A binder for this site on a DNA binding HTH domain-containing protein from Bacteroidia faces a mixed surface. Phenylalanines and tryptophans lie among lysines and acidic residues on a mostly helical patch, so the problem is to cover greasy side chains without stranding the charges beside them. Every gain, loss and tie described here, like every structure, is a computational estimate rather than a measurement.

The target sequence: MKYRTMNRKELAMELDISTSTLWRRMKKLDPVFLEHIKGHSLLLENEVKFIHENVEWRAKWEIGILDRK

The starting antibody Fv: VH: EVQLVESGGGLVQPGGSLRLSCATSGYTSDTYVIHWVRQAPGKGLEWVASILTMLDIKNYNQRFKGRFTISLDKSKRTAYLQMNSLRAEDTAVYYCASSLPGAFQYWGQGTLVTVSS VL: DIQMTQSPSSLSASVGDRVTITCRASQSLGNPYPIFLHWYQQKPGKAPKVLISYTDFLHSGVPSRFSGSGSGTDFTLTISSLQPEDFATYYCQHRESYHITFGQGTKVEIK

This is the structural model for those sequences.
């Protein structure tokens, strides 16, 4: 997967989820990473990669960990 | 599949220095976070430092006042903890761990550092 | 920094007992972020093992007798029916943006 700079709306579209779902899942990511991107309108390539690989839609554990109540 | 292996522990005199290594394997990507956690004999867990590997963002427990430095060699997939000005109270087992997504899911077996005359 | 005070420091219980371990934060947690409060089990001579993340999410492979709950300042780990293999020390952990705090630990001994 080749990542590119994008805003959060574009990222949600790429992941095939709503922006509210993306926000809910991103809030559970590493707190240092969240602070690093706080207030930025654009996410850089490496930041987009971090989100892609650590948000729930990935493989075995993502759906079970992030979406369970 | 994910494995973390610490090395570099041993006996060192007060005021000395030591570098610990945390070799990582089994990751499919470089977006993980590495932590150092120590445990003095008979005591609890204490967080030391963390590094977000791809972003090279480092955080430290300020209790150690810059004596400890975390770093990463991406080509070797190895994190390091450089410990300087060591004191007797730094005697502990040092674990490396990784978080994915937030809790420390993977841990090494630890390496013992003994600071004694 | 938020301190995490864990209680009791140790306890002794019989197989089959319900065991509750508490972790108290020095201030209310969770706003504006999710509560990054996690529970670990550590057996003598071994590295810690994650049991529960985000207050109440049970990790894969962890027996269902373990559960977590809490909000605000008070969080609990419960073992519904203590088993011989649950002899261990238990730690809570809280993550802030720039600091990570473990509770002092609770040693569980089987009578």
């Amino acid at each position: 997967m080749k990542y590119r700079t994008m805003n959060r709306k574009e990222l949600a579209m790429e992941l095939d989820i709503s922006t509210s779902t993306l926000w809910r899942r991103m809030k559970k990511l590493d707190p240092v990473f969240l602070e690093h991107i706080k207030g930025h309108s654009l996410l850089l390539e490496n930041e987009v990669k971090f989100i892609h690989e650590n948000v729930e839609w990935r493989a075995k554990w993502e759906i079970g960990i992030l979406d369970r109540k | 599949e994910v494995q973390l292996v610490e090395s570099g522990g041993g006996l060192v005199q007060p005021g000395g220095s030591l570098r610990l290594s945390c070799a990582t394997s089994g990751y499919t990507s470089d977006t993980y976070v590495i932590h150092w956690v120590r445990q003095a004999p008979g005591k609890g867990l204490e967080w030391v430092a963390s590094i977000l590997t791809m972003l090279d963002i480092k955080n430290y427990n300020q209790r150690f006042k810059g004596r400890f430095t975390i770093s990463l060699d991406k080509s070797k997939r190895t994190a390091y903890l450089q410990m300087n000005s060591l004191r007797a109270e730094d005697t502990a087992v040092y674990y490396c761990a990784s978080s994915l997504p937030g809790a420390f899911q993977y841990w090494g077996q630890g390496t013992l550092v003994t600071v004694s005359s | 920094d938020i301190q995490m005070t864990q209680s009791p420091s140790s306890l002794s219980a019989s197989v089959g007992d319900r065991v509750t371990i508490t972790c108290r934060a020095s201030q209310s947690l969770g706003n504006p972020y999710p509560i990054f409060l996690h529970w670990y089990q550590q057996k003598p001579g071994k590295a810690p093992k994650v049991l529960i993340s985000y207050t109440d999410f049970l990790h894969s492979g962890v027996p269902s007798r373990f559960s977590g709950s809490g909000s605000g300042t008070d969080f609990t780990l419960t073992i519904s029916s203590l088993q011989p293999e649950d002899f261990a020390t238990y730690y809570c952990q809280h993550r802030e943006s720039y600091h990570i705090t473990f509770g002092q630990g609770t040693k569980v001994e089987i009578k």

Residues are numbered sequentially along each chain, and binder residues are marked VH or VL. In the starting model, VH lay against target Phe33 and the helix carrying Lys49, Phe50 and Glu53, while VL met target Lys28, Asp30 and Pro31. Each step made replacements in the template, the best design up to that point.

## Step 1: VH 31 and 55

With VH Thr31Gln and Leu55His, predicted affinity fell sharply. In CDR-H1, Thr31 had rested against target Lys49 and Phe50 and hydrogen-bonded to Glu53 and Asn54. In CDR-H2, Leu55 had touched target Phe33 and Asn46. The variant could not be placed reliably, so its contacts were unknown.

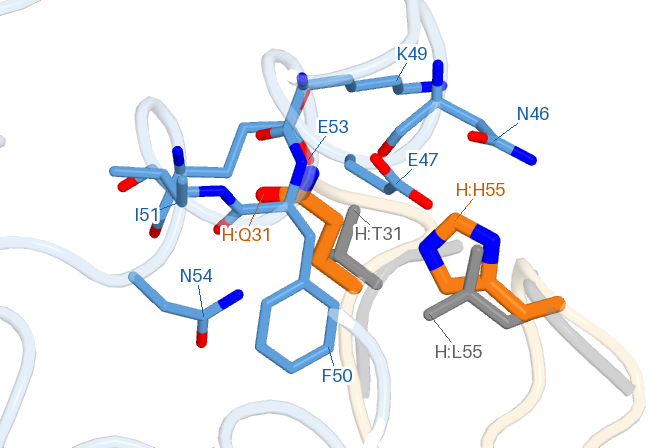
VH Thr31Gln and Leu55His overlaid on the template pose near target Asn46, Phe50 and Glu53, with old side chains gray, new ones orange and target residues blue. These views use one predicted model apiece and draw its polar contacts as dashes; the text counts only contacts that most of the models share.

## Step 2: VL 36, 97 and 98

VL Phe36Asp, Ser97Tyr and Tyr98Ser came out far behind in the prediction. VL Phe36 had covered target Lys28 and Pro31, VL Tyr98 had met target Glu35, and VL Ser97 had only grazed the surface. No dependable complex emerged. Putting a carboxylate where a ring had covered proline may have contributed.

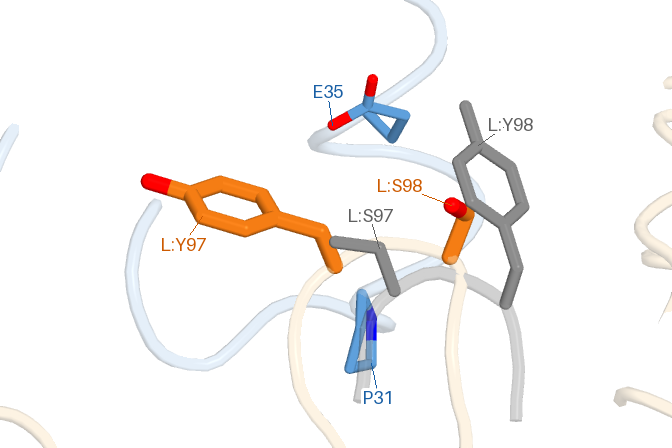
VL Ser97Tyr and Tyr98Ser beside target Pro31 and Glu35.

## Step 3: VH 31 and VL 33

Pairing VH Thr31Met with VL Tyr33Arg lowered predicted affinity greatly. The old residues had hydrogen-bonded to the target, the threonine to Glu53 and Asn54 and the tyrosine to Glu35. Methionine has no hydroxyl to offer, a possible cost, though the new arrangement was too uncertain to inspect.

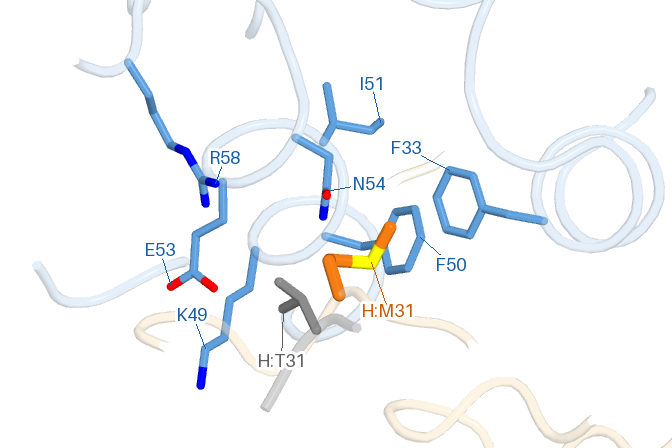
VH Thr31Met overlaid on the template pose near target Phe50, Glu53 and Asn54.

## Step 4: VH 54

VH Met54Leu came out ahead in the prediction and became the template. This CDR-H2 methionine had touched target Asn46, Lys49 and Phe50, and leucine kept only Asn46 and Lys49. The contacts therefore did not explain the gain. Perhaps the less flexible leucine gave up less freedom on settling against the helix.

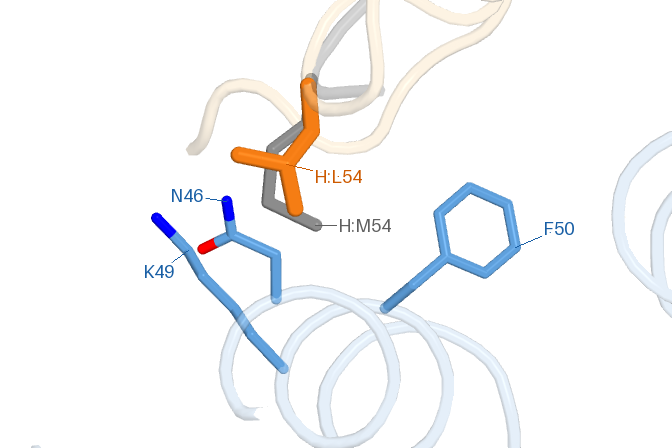
VH Met54Leu with target Asn46, Lys49 and Phe50.

## Step 5: Two serines

Predicted affinity fell steeply with VH Ser29Tyr and VL Ser97Asp. VH Ser29 had hydrogen-bonded to target Glu53, while VL Ser97 had brushed target Pro31, Val32 and Glu35. Modelling found no trustworthy placement. Either a bulky ring at the hydrogen-bonding position or a new acid near target Glu35 could have been responsible.

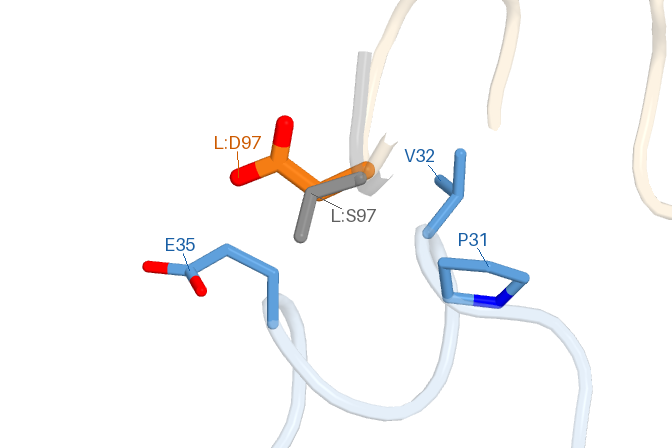
VL Ser97Asp near target Pro31, Val32 and Glu35.

## Step 6: VH 33

On its own, VH Val33Phe finished far behind in the prediction. Valine had touched target Asp30, and the ring reached Val32 as well. Meanwhile VH Leu52 left target Val32 and Phe33 for Phe50, and VL Tyr54 stopped leaning on target Lys28. The extra bulk probably displaced useful packing, despite the new contacts it brought.

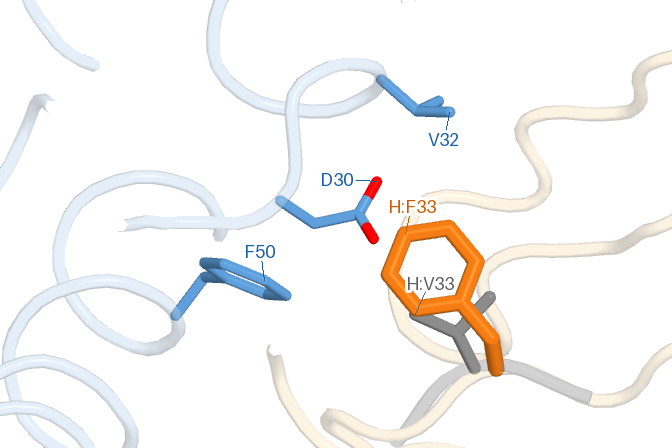
VH Val33Phe with target Asp30, Val32 and Phe50.

## Step 7: VH 30, VL 33 and 57

VH Asp30Thr, together with VL Tyr33Ser and Phe57Tyr, lowered predicted affinity. At VH 30, a salt bridge to target Lys49 became a hydrogen bond, although a close approach to the like-charged target Glu53 also disappeared. VL 33 stayed marginal. VL Tyr57 traded packing against target Trp61 for a bond to its backbone and contact with Ile65 and Arg68. The lost salt bridge was a plausible cost.

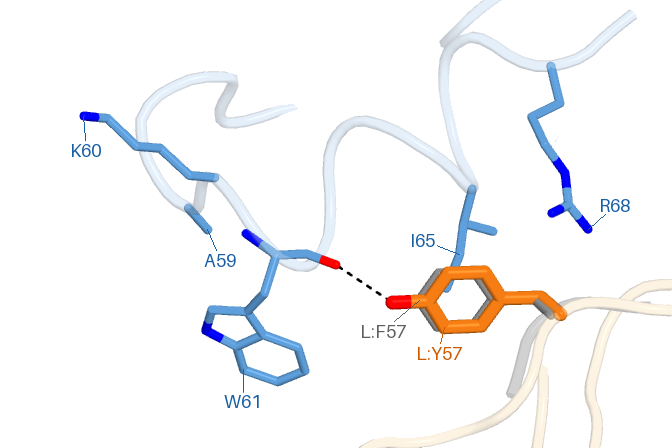
VL Phe57Tyr among target Trp61, Ile65 and Arg68.

## Step 8: Rings at VH 31 and 55

The prediction put VH Thr31His with Leu55Trp far behind. The replacements removed the threonine bonded to target Glu53 and Asn54 and the leucine beside target Phe33, and left no credible docking. Every larger residue tried at VH 31 had now fared badly, suggesting a tight polar niche, though none was tested alone.

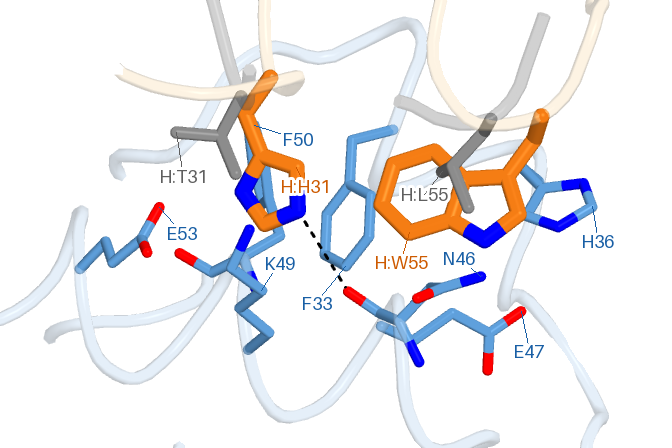
VH Thr31His and Leu55Trp near target Phe33, Phe50 and Glu53.

## Step 9: VH 33 and 52, VL 53

A large fall in predicted affinity followed VH Val33Ala, VH Leu52Pro and VL Ser53Asn. The valine had contacted target Asp30 and the leucine target Val32 and Phe33, whereas the framework serine had no lasting partner. The variant's position was unresolved. Smaller side chains may have left gaps, and proline may have distorted CDR-H2.

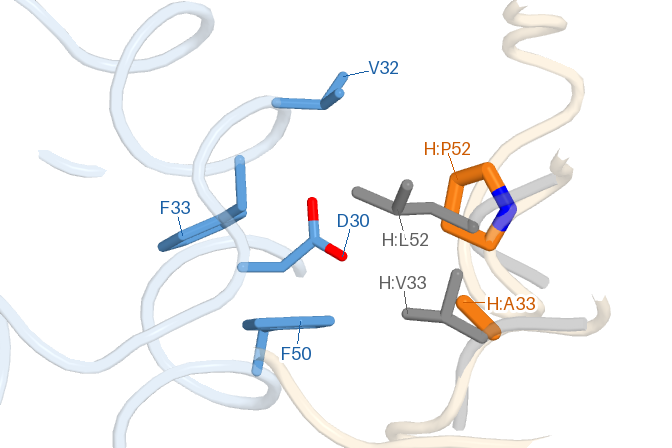
VH Leu52Pro and Val33Ala overlaid on the template pose beside target Asp30, Val32 and Phe33.

## Step 10: VH 100 and VL 96

Predicted affinity rose with VH Leu100Arg and VL Glu96Thr, and both entered the template. In CDR-H3, leucine had merely skimmed target Asn54 and Trp57, but arginine formed a salt bridge with target Glu53. VL 96 remained at the fringe of target Pro31, against which VL Ser97 now settled. VH Thr31 lost its bond to target Asn54, and VL Tyr98 left target Glu35. Better charge matching may have helped, through the added base, the removed acid or both.

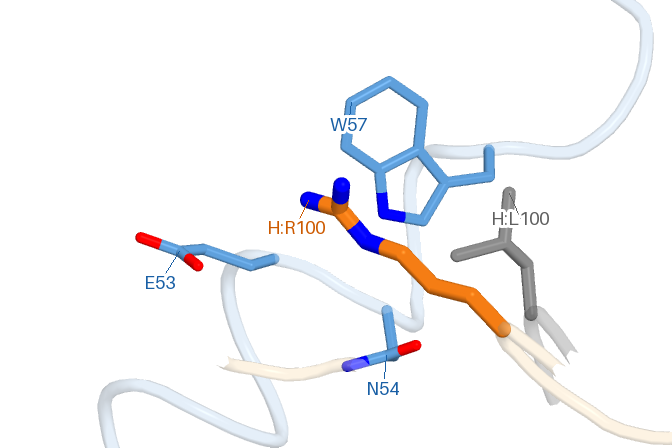
VH Leu100Arg with target Glu53, Asn54 and Trp57.

## Step 11: VH 55 and 101, VL 34

VH Leu55Phe, VH Pro101Val and VL Pro34Ser came out ahead in the prediction and were all carried forward. The phenylalanine kept target Phe33 and Asn46 and added His36, Glu47 and Phe50, largely aromatic company that suits a ring. VH 101 moved from target Leu29 to Asn54 and Trp57, while VL 34 let go of target Lys27 and Lys28. VH Leu52 also reached target Phe50, and VH Arg100 now hydrogen-bonded to target Asn54. Broader VH packing was a reasonable explanation, but no single replacement could claim it.

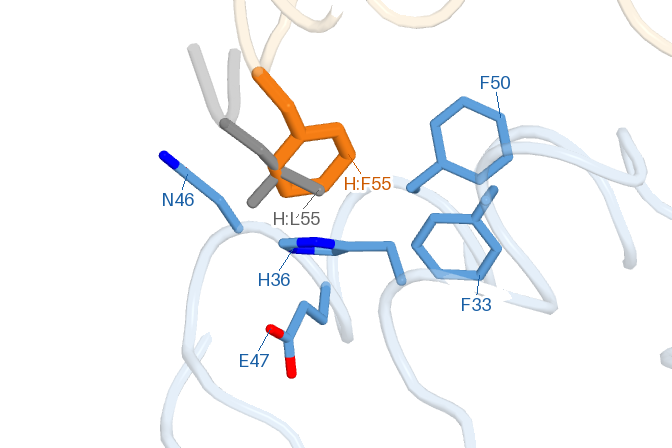
VH Leu55Phe among target Phe33, His36, Asn46, Glu47 and Phe50.

## Step 12: VH 100, VL 95 and 96

VH Arg100Ser with VL Arg95Tyr and Thr96Gly left predicted affinity about level, so the template stood. VH 100 lost its bond to target Asn54, but VH Thr31 gained one. VL Tyr95 replaced the salt bridge to target Asp30 with a hydrogen bond and packing, and VL 96 stayed peripheral. New bonds from CDR-L3 to target Pro31 and Glu35 may have helped offset the losses.

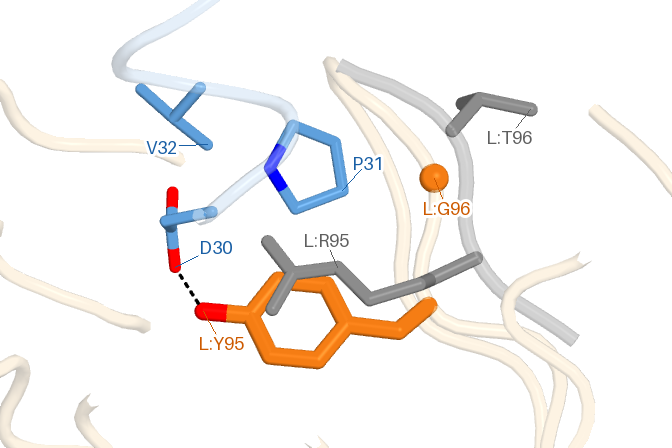
VL Arg95Tyr and Thr96Gly beside target Asp30, Pro31 and Val32.

## Step 13: VL 97

VL Ser97Pro roughly tied in the prediction and was not kept. Proline lay against target Pro31 and Glu35 just as serine had, suggesting that the hydroxyl was dispensable. VL Tyr33 picked up target Leu34 and Glu35 without evident benefit.

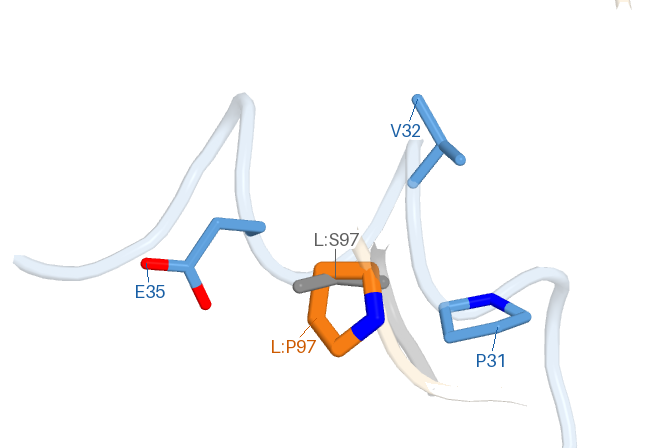
VL Ser97Pro with target Pro31, Val32 and Glu35.

## Step 14: VH 29 and 55, VL 58

Combining VH Ser29Arg, VH Phe55Pro and VL Leu58Met sent predicted affinity far down. The arginine still bonded to target Glu53, through that residue's backbone, and VL 58 had no steady partner before or after. Proline retained target Phe33 and Phe50 but lost His36, Asn46 and Glu47. VH Asp30 also drew close to target Glu53. Loop strain and charge repulsion were both possible causes.

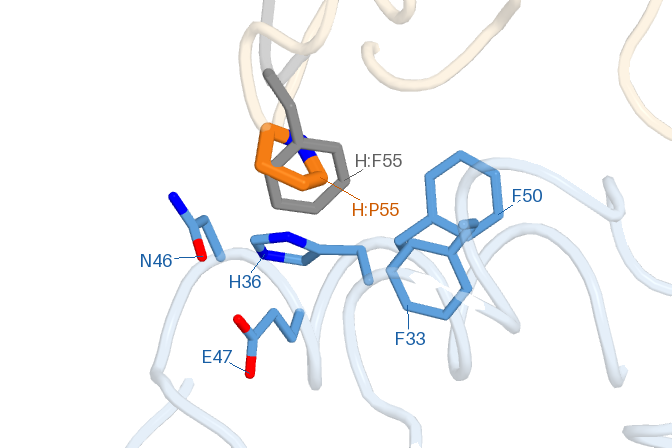
VH Phe55Pro near target Phe33, His36, Asn46 and Phe50.

## Step 15: VL 36

Predicted affinity hardly moved with VL Phe36Tyr, and the template kept phenylalanine. This CDR-L1 ring still covered target Pro31, exchanging contact with Lys28 for hydrogen bonds to the backbone of Lys27 and Leu29. Those bonds may only have repaid the cost of taking a hydroxyl out of water.

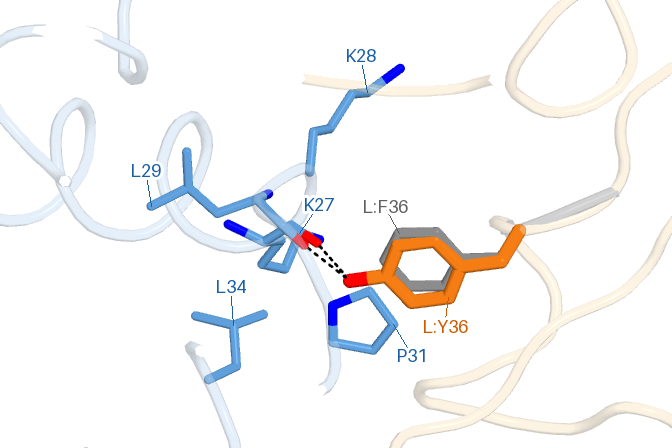
VL Phe36Tyr beside target Lys27, Lys28, Leu29 and Pro31.

## Step 16: VH 55, VL 57 and 59

VH Phe55Leu with VL Phe57Thr and His59Gln came out about even in the prediction and was not adopted. Leucine retreated to target Phe33 and Asn46, and both CDR-L2 positions released target Trp61. Fresh contacts elsewhere, including VH Leu54 with target Lys49, may have compensated. Neither the ring at VH 55 nor the hold on target Trp61 appeared essential.

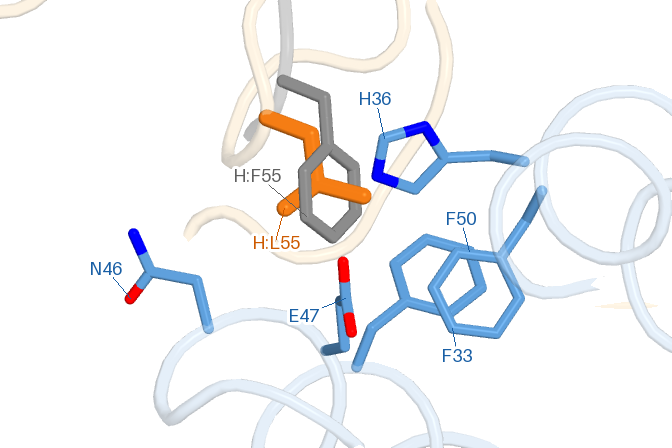
VH Phe55Leu with target Phe33, His36, Asn46 and Phe50.

## Step 17: VH 30 and 54

VH Asp30Tyr and Leu54Asn trailed far behind in the prediction. Tyrosine gave up the salt bridge to target Lys49 and found no stable substitute. Asparagine only grazed target Asn46, where leucine had sat snugly. Both losses could have loosened the grip on this helix.

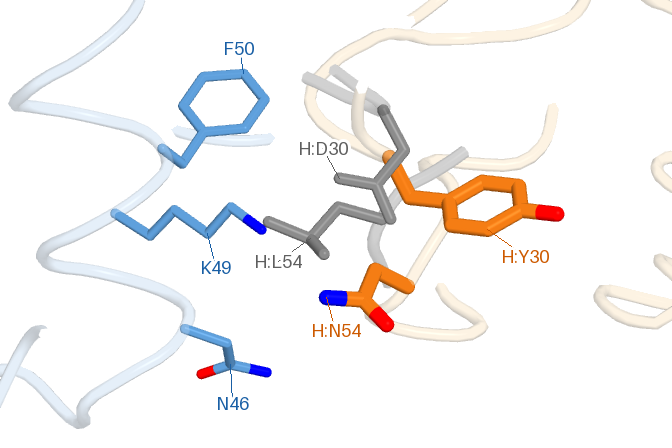
VH Leu54Asn and Asp30Tyr near target Asn46, Lys49 and Phe50.

## Step 18: VH 30 and 99, VL 95

Predicted affinity fell heavily with VH Asp30Asn, VH Ser99Lys and VL Arg95Ser. Asparagine reduced the salt bridge with target Lys49 to a hydrogen bond. VL 95 lost its bridge to target Asp30 and most of its contact with Pro31. VH 99, previously marginal, took over that bridge, but VH Arg100 and Val101 parted from target Asn54. Relocating a charge pair apparently could not cover the combined losses.

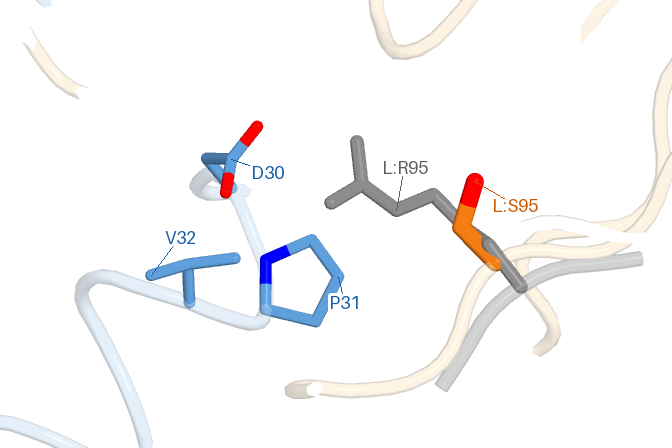
VL Arg95Ser beside target Asp30, Pro31 and Val32.

## What the predictions favor

The best design was the template from step 11, which came out far ahead of the start in the prediction and had a confidently modelled interface. It carried VH Met54Leu, Leu55Phe, Leu100Arg and Pro101Val, with VL Pro34Ser and Glu96Thr.

Its sequence: VH: EVQLVESGGGLVQPGGSLRLSCATSGYTSDTYVIHWVRQAPGKGLEWVASILTLFDIKNYNQRFKGRFTISLDKSKRTAYLQMNSLRAEDTAVYYCASSRVGAFQYWGQGTLVTVSS VL: DIQMTQSPSSLSASVGDRVTITCRASQSLGNPYSIFLHWYQQKPGKAPKVLISYTDFLHSGVPSRFSGSGSGTDFTLTISSLQPEDFATYYCQHRTSYHITFGQGTKVEIK

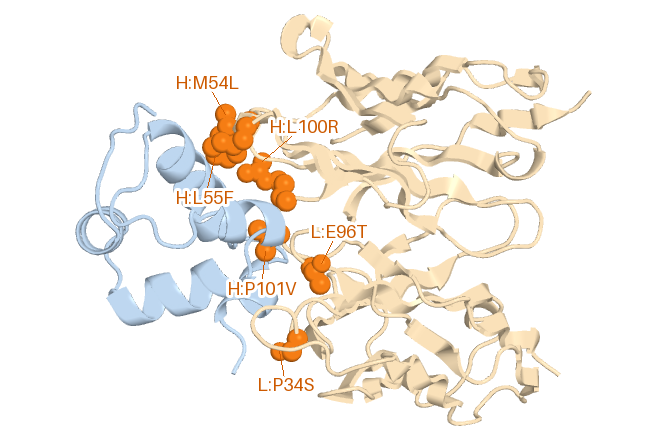
The whole final complex, with the target pale blue, the binder pale orange and side chains that differ from the start as orange spheres.

Along target Lys49 to Asn54, the predictions favor small polar residues: serine at VH 29, threonine at VH 31 and an acid at VH 30 to pair with the lysine. Every variant that altered these came out behind, though always with other replacements present. Around target Val32, Phe33, Asn46 and Phe50, they favor hydrophobic cover from leucines at VH 52 and 54 and phenylalanine or leucine at VH 55. Only the gain from VH Leu54 was isolated. VH Arg100 and Val101, facing target Asn54, each arrived in a favorable combination.

Around target Asp30 and Pro31, the models favor phenylalanine or tyrosine at VL 36, and a residue at VL 95 that can both bond to the acid and cover the proline, as arginine and, in one combination, tyrosine did.

The predictions argue against extra bulk at VH 29, 31 and 33, proline at VH 52 or 55, new acids at VL 36 or 97, and removing the charge opposite target Lys49. Of these warnings, only the one against phenylalanine at VH 33 rests on a replacement made alone.